# Reshaping a minibinder against an arginine repressor

The target is the arginine repressor from Limosilactobacillus equigenerosi.

Target sequence: MEYQARRQAIEQLVTKNIIKNQQELIKLLNQQGYTVTQATVSRDLEELSIVKVHDHQVGTHYAKLELQVTRDQWRLIQMIKQWVESVTTVKFMNVVKTTPNSNFATIVAGEFDTHPNEKLIVGTLAGNDTLIIISPNEIAANTVKNFIQQYLTTK

Starting binder: EEMSLEEFRRALREAVRLLGGGFRRFRLMPFPGFTQEELDELARFVAEAVAEERRRAEEAARRQ

All structures and binding changes described here are computed predictions, not laboratory measurements.

## The binder's helix and strand

The first variant changes binder leucine 12 to asparagine and arginine 25 to asparagine, and is predicted to impair binding. In the starting design, helix residue Leu12 rests against target Ile134. Strand residue Arg25 forms a salt bridge with target Asp113 and lies across Thr106, Ala109 and Ala126. The variant cannot be placed reliably on the target. Lost hydrophobic packing, lost charge or both could be responsible. The starting design remains the reference, meaning the best design so far, on which each new variant is built.

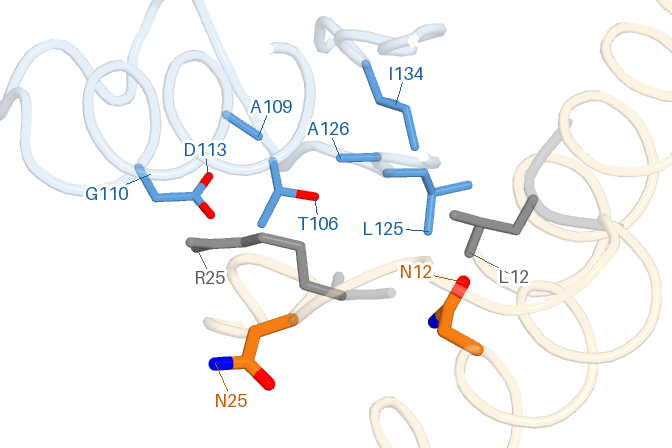
Leucine 12 to asparagine and arginine 25 to asparagine, with old side chains gray, new ones orange and target residues, including Asp113 and Ile134, blue. In every panel, a dashed line is a polar contact in that particular model; the description keeps to bonds found in a majority of the models.

Changing phenylalanine 26 to leucine leaves predicted binding about the same. Either side chain reaches from the strand to target Leu125, so the ring seems dispensable, although the binder's Arg24 and Arg25 lose some packing. The reference keeps Phe26.

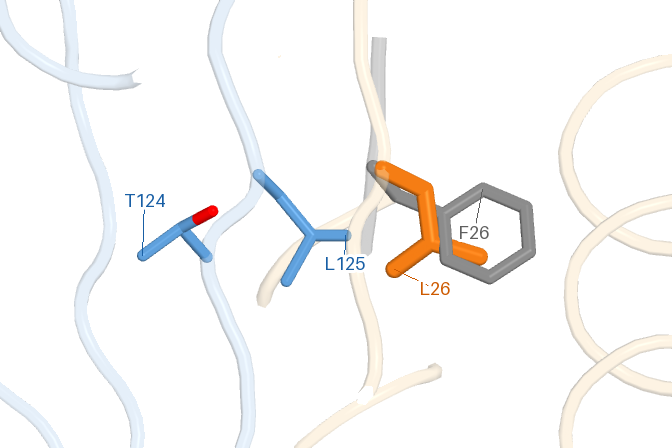
Phenylalanine 26 to leucine, beside target Thr124 and Leu125.

Farther along the strand, methionine 29 to lysine is also expected to make little difference. Lysine trades packing against target Pro116 and Val122 for contact with Ile121 and a hydrogen bond to the Phe112 backbone. Its main chain still bonds to Val122. The gains and losses may cancel, and Met29 stays.

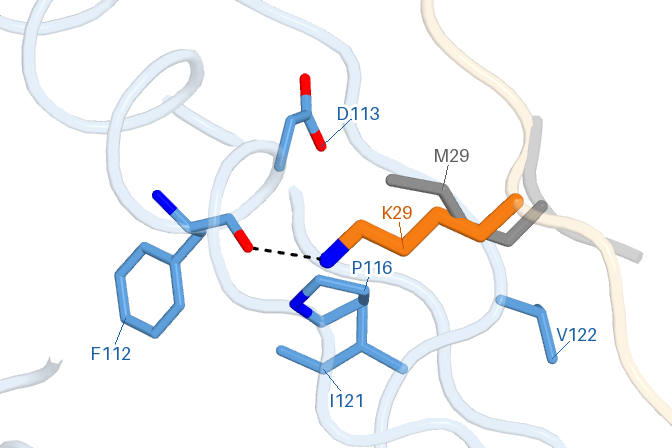
Methionine 29 to lysine, among target Phe112, Asp113, Pro116, Ile121 and Val122.

## The helix against target Ile132

With alanine 15 to isoleucine, the modelled interface deteriorates. The alanine methyl group sits against target Leu125 and Ile132, whereas the variant has no dependable bound arrangement. A larger, branched side chain probably lacks room there, and the replacement is dropped.

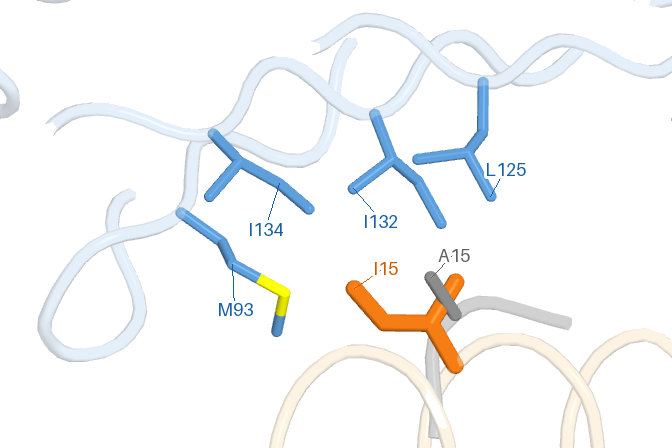
Alanine 15 to isoleucine, overlaid on the earlier design's pose, with target Met93, Leu125, Ile132 and Ile134.

One helical turn along, leucine 18 to isoleucine is predicted to boost binding greatly. Both isomers touch target Ile132, but new contacts appear elsewhere: binder Met3 reaches target Ile134, and binder Leu12 reaches target Leu125. Moving the branch closer to the backbone may let the helix settle better onto this hydrophobic surface. The Ile18 variant becomes the reference.

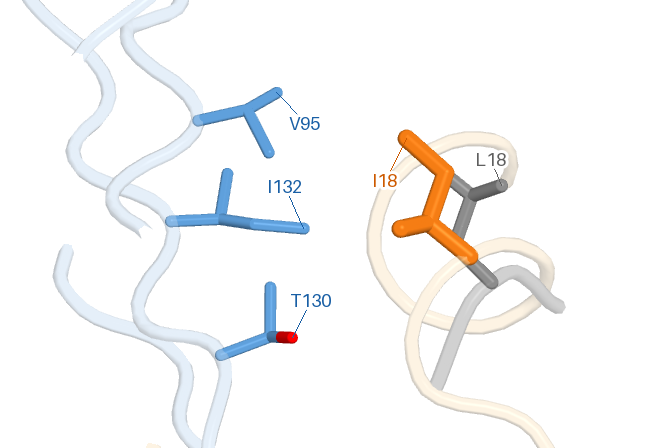
Leucine 18 to isoleucine, near target Val95, Thr130 and Ile132.

On this new reference, alanine 15 to isoleucine is expected to hurt badly. Again the close fit against target Leu125 and Ile132 gives way to an uncertain placement. Seeing this in both backgrounds supports the idea that space is tight, and Ala15 is retained.

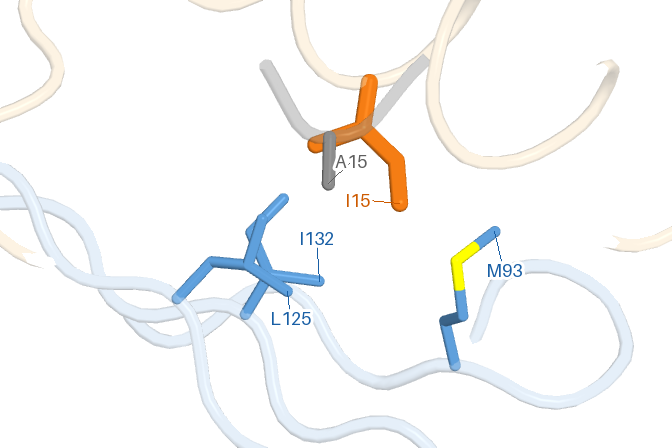
Alanine 15 to isoleucine, with target Met93, Leu125 and Ile132.

## The strand ends and the loops

Pairing arginine 24 to phenylalanine with phenylalanine 31 to lysine is predicted to diminish binding sharply. In the reference, Arg24 on the strand hydrogen-bonds to target Asn128 and leans on Thr106 and Gly127, while loop residue Phe31 covers target Val122. No convincing complex emerges, and neither replacement is kept. One removes a side-chain hydrogen-bond donor and the other puts charge at a hydrophobic contact, so either could be at fault.

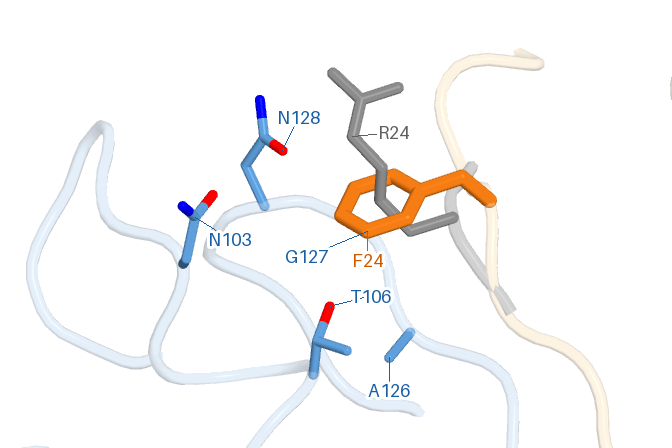
Arginine 24 to phenylalanine, near target Thr106, Gly127 and Asn128.

Changing methionine 29 to arginine is predicted to impair binding. Arginine keeps the packing and backbone bond with target Val122 and adds hydrogen bonds to the backbone of target Phe112 and Asp113. Binder Arg25 loses its packing against target Ala126, but that also happens with the tolerated lysine, so the contacts do not explain the result. The reference is unchanged.

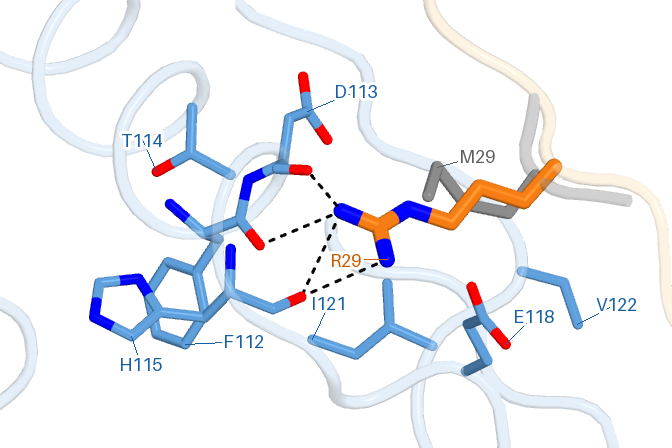
Methionine 29 to arginine, with target Phe112, Asp113 and Val122.

When methionine 3 to phenylalanine accompanies isoleucine 18 to threonine, the modelled interface deteriorates severely. Met3, in the loop before the helix, nestles among target Phe92, Ile134 and Pro136, and Ile18 meets target Ile132. The variant's position on the target is unresolved. The ring may crowd the first site, or threonine may be too small and polar for the second. Both replacements are discarded.

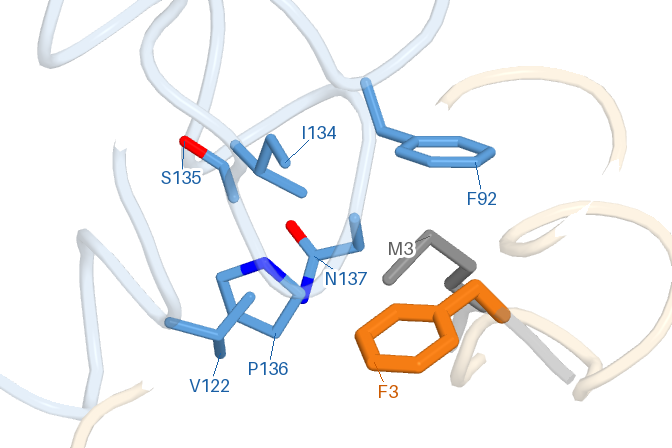
Methionine 3 to phenylalanine, among target Phe92, Ile134 and Pro136.

## Around target Ile134 and Thr124

The replacement of alanine 11 to threonine is expected to help. This helix position touches target Met93 and Ile134 both before and after, so no new partner accounts for the gain. The slightly larger threonine may simply fill the space better. Thr11 joins Ile18 in the reference.

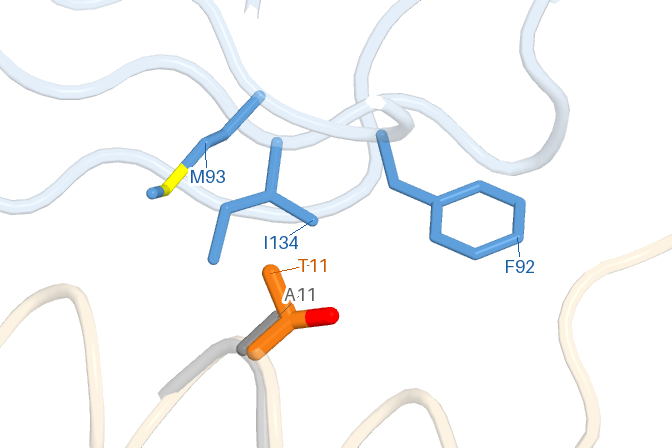
Alanine 11 to threonine, beside target Phe92, Met93 and Ile134.

Together, phenylalanine 8 to leucine and phenylalanine 31 to isoleucine leave predicted binding essentially level. In the helix, Phe8 spans target Val122 and Ile134, whereas Leu8 only grazes Ile134, and binder Met3 loses that contact. Meanwhile, Ile31 settles against target Val122, where Phe31 in this reference merely brushes target Glu118. The loop may compensate for the helix, but the pair is not adopted.

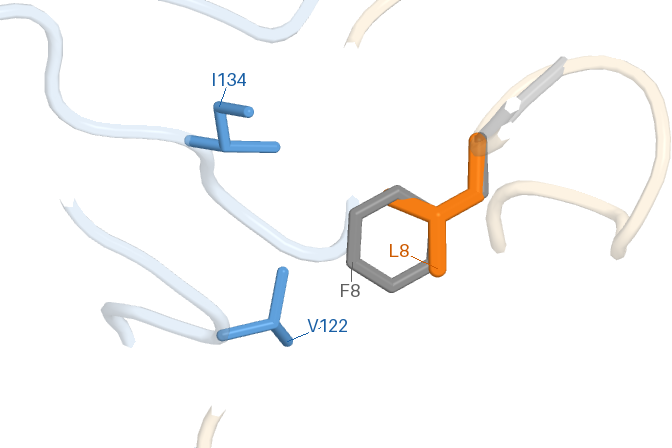
Phenylalanine 8 to leucine, with target Val122 and Ile134.

Combining glycine 22 to serine with arginine 27 to histidine has no appreciable predicted effect. Loop position 22 skims target Ala126, Gly127 and Asn128 either way. On the strand, His27 preserves the contact with target Asp113 and the backbone bond to Thr124, suggesting that arginine is not essential here. The reference stands.

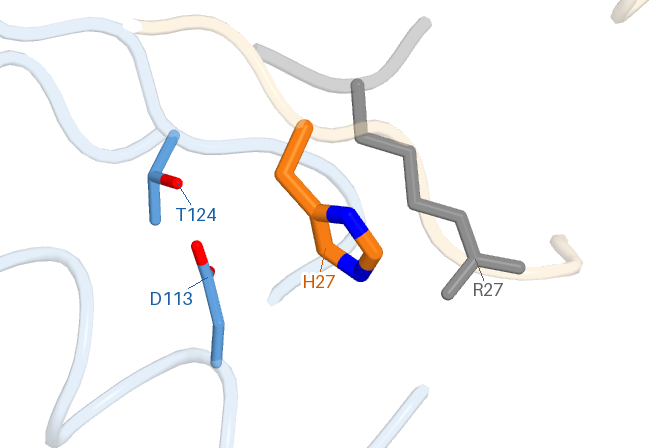
Arginine 27 to histidine, beside target Asp113 and Thr124.

The modelled interface also holds steady with phenylalanine 8 to methionine. Methionine keeps target Ile134 but gives up Val122, and binder Met3 and Arg25 lose touch with target Ile134 and Thr106, respectively. Position 8 appears to tolerate different hydrophobic shapes, though Phe8 is carried forward.

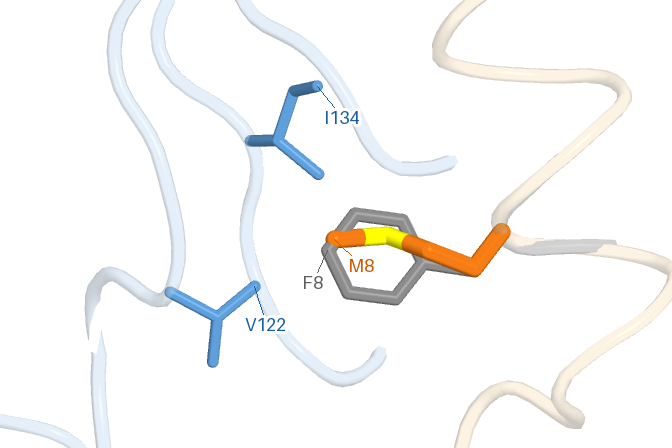
Phenylalanine 8 to methionine, with target Val122 and Ile134.

## The N-terminal loop and the strand's flanks

The variant carrying methionine 3 to isoleucine and arginine 24 to glutamine is predicted to improve binding. Ile3 retains target Phe92 and Pro136 but no longer reaches Ile134. Gln24 keeps the hydrogen bonds to target Ala126 and Asn128 while shedding packing against Thr106 and Asn128. These contacts offer no clear reason for the gain, and neither replacement can be credited alone. Both enter the reference.

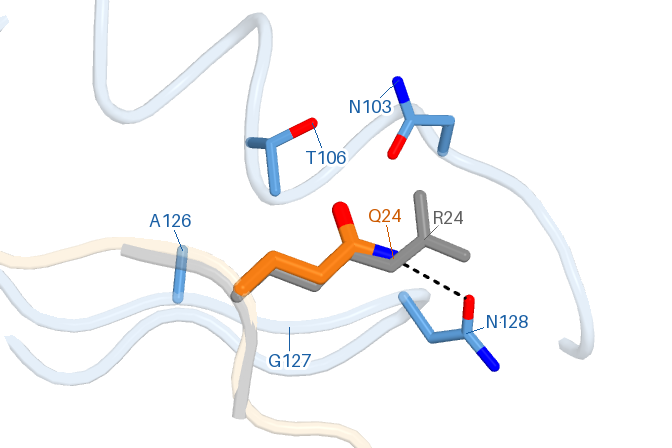
Arginine 24 to glutamine, near target Thr106, Ala126, Gly127 and Asn128.

Changing leucine 28 to glutamate along with methionine 29 to phenylalanine is expected to hurt considerably. Position 28 remains at the fringe of target Val122 and Gly123. Phe29 keeps methionine's partners and adds target Ile121, while binder Arg25 loses target Thr106. So large a decline is not obvious from these contacts. Glutamate's charge may be unwelcome, or the rigid ring may strain the strand. Neither is kept.

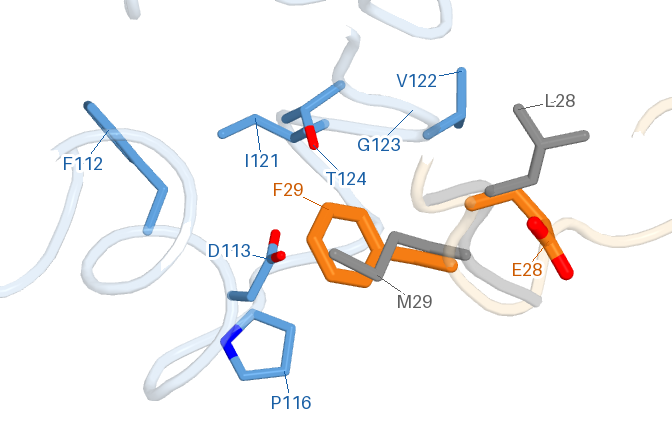
Leucine 28 to glutamate and methionine 29 to phenylalanine, with target Asp113, Pro116, Ile121, Val122 and Gly123.

In the loop before the strand, phenylalanine 23 to leucine is predicted to be neutral. Both residues lie against target Leu125, so hydrophobic character seems sufficient, as at binder position 26. Phe23 remains.

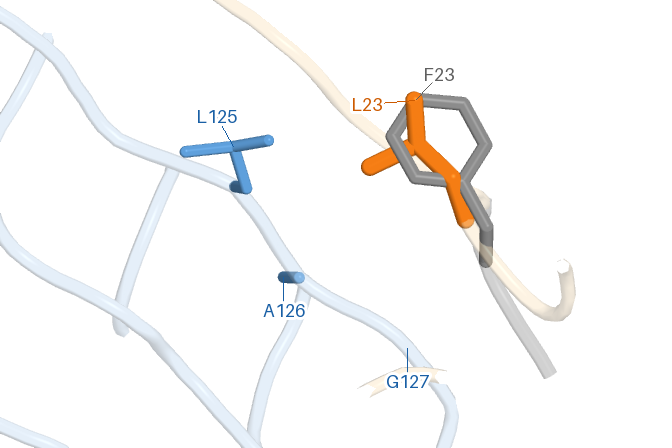
Phenylalanine 23 to leucine, beside target Leu125, Ala126 and Gly127.

## The whole interface

The best design carries methionine 3 to isoleucine, alanine 11 to threonine, leucine 18 to isoleucine and arginine 24 to glutamine. Its interface is confidently modelled, and it is predicted to bind far better than the starting design.

Best binder: EEISLEEFRRTLREAVRILGGGFQRFRLMPFPGFTQEELDELARFVAEAVAEERRRAEEAARRQ

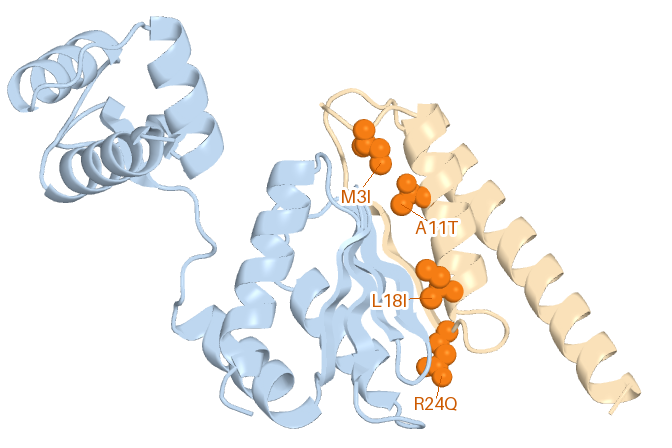
The whole complex, with the target pale blue, the binder pale orange and side chains that differ from the start as orange spheres.

The predictions favor a closely fitted, mostly hydrophobic helix face over target Met93, Leu125, Ile132 and Ile134. On the binder, that means isoleucine at 18, threonine at 11 and a small residue at 15, with Leu12 and Leu19 completing the surface. Ile3 extends it to target Phe92 and Pro136. Binder positions 8, 23 and 26 accept nonaromatic hydrophobic side chains, as does 31 when changed alongside 8.

They also favor a strand whose backbone pairs with target Val122, Thr124 and Ala126. Its preferred side chains are a hydrogen-bonding residue at 24 for target Asn128, arginine at 25 for target Asp113, and methionine or lysine at 29.

The predictions argue against isoleucine at binder position 15 and arginine at 29. Polar replacements at 12, 18 or 31, loss of charge at 25, glutamate at 28 and phenylalanine at 3, 24 or 29 also deserve caution, although each appears only in a paired variant.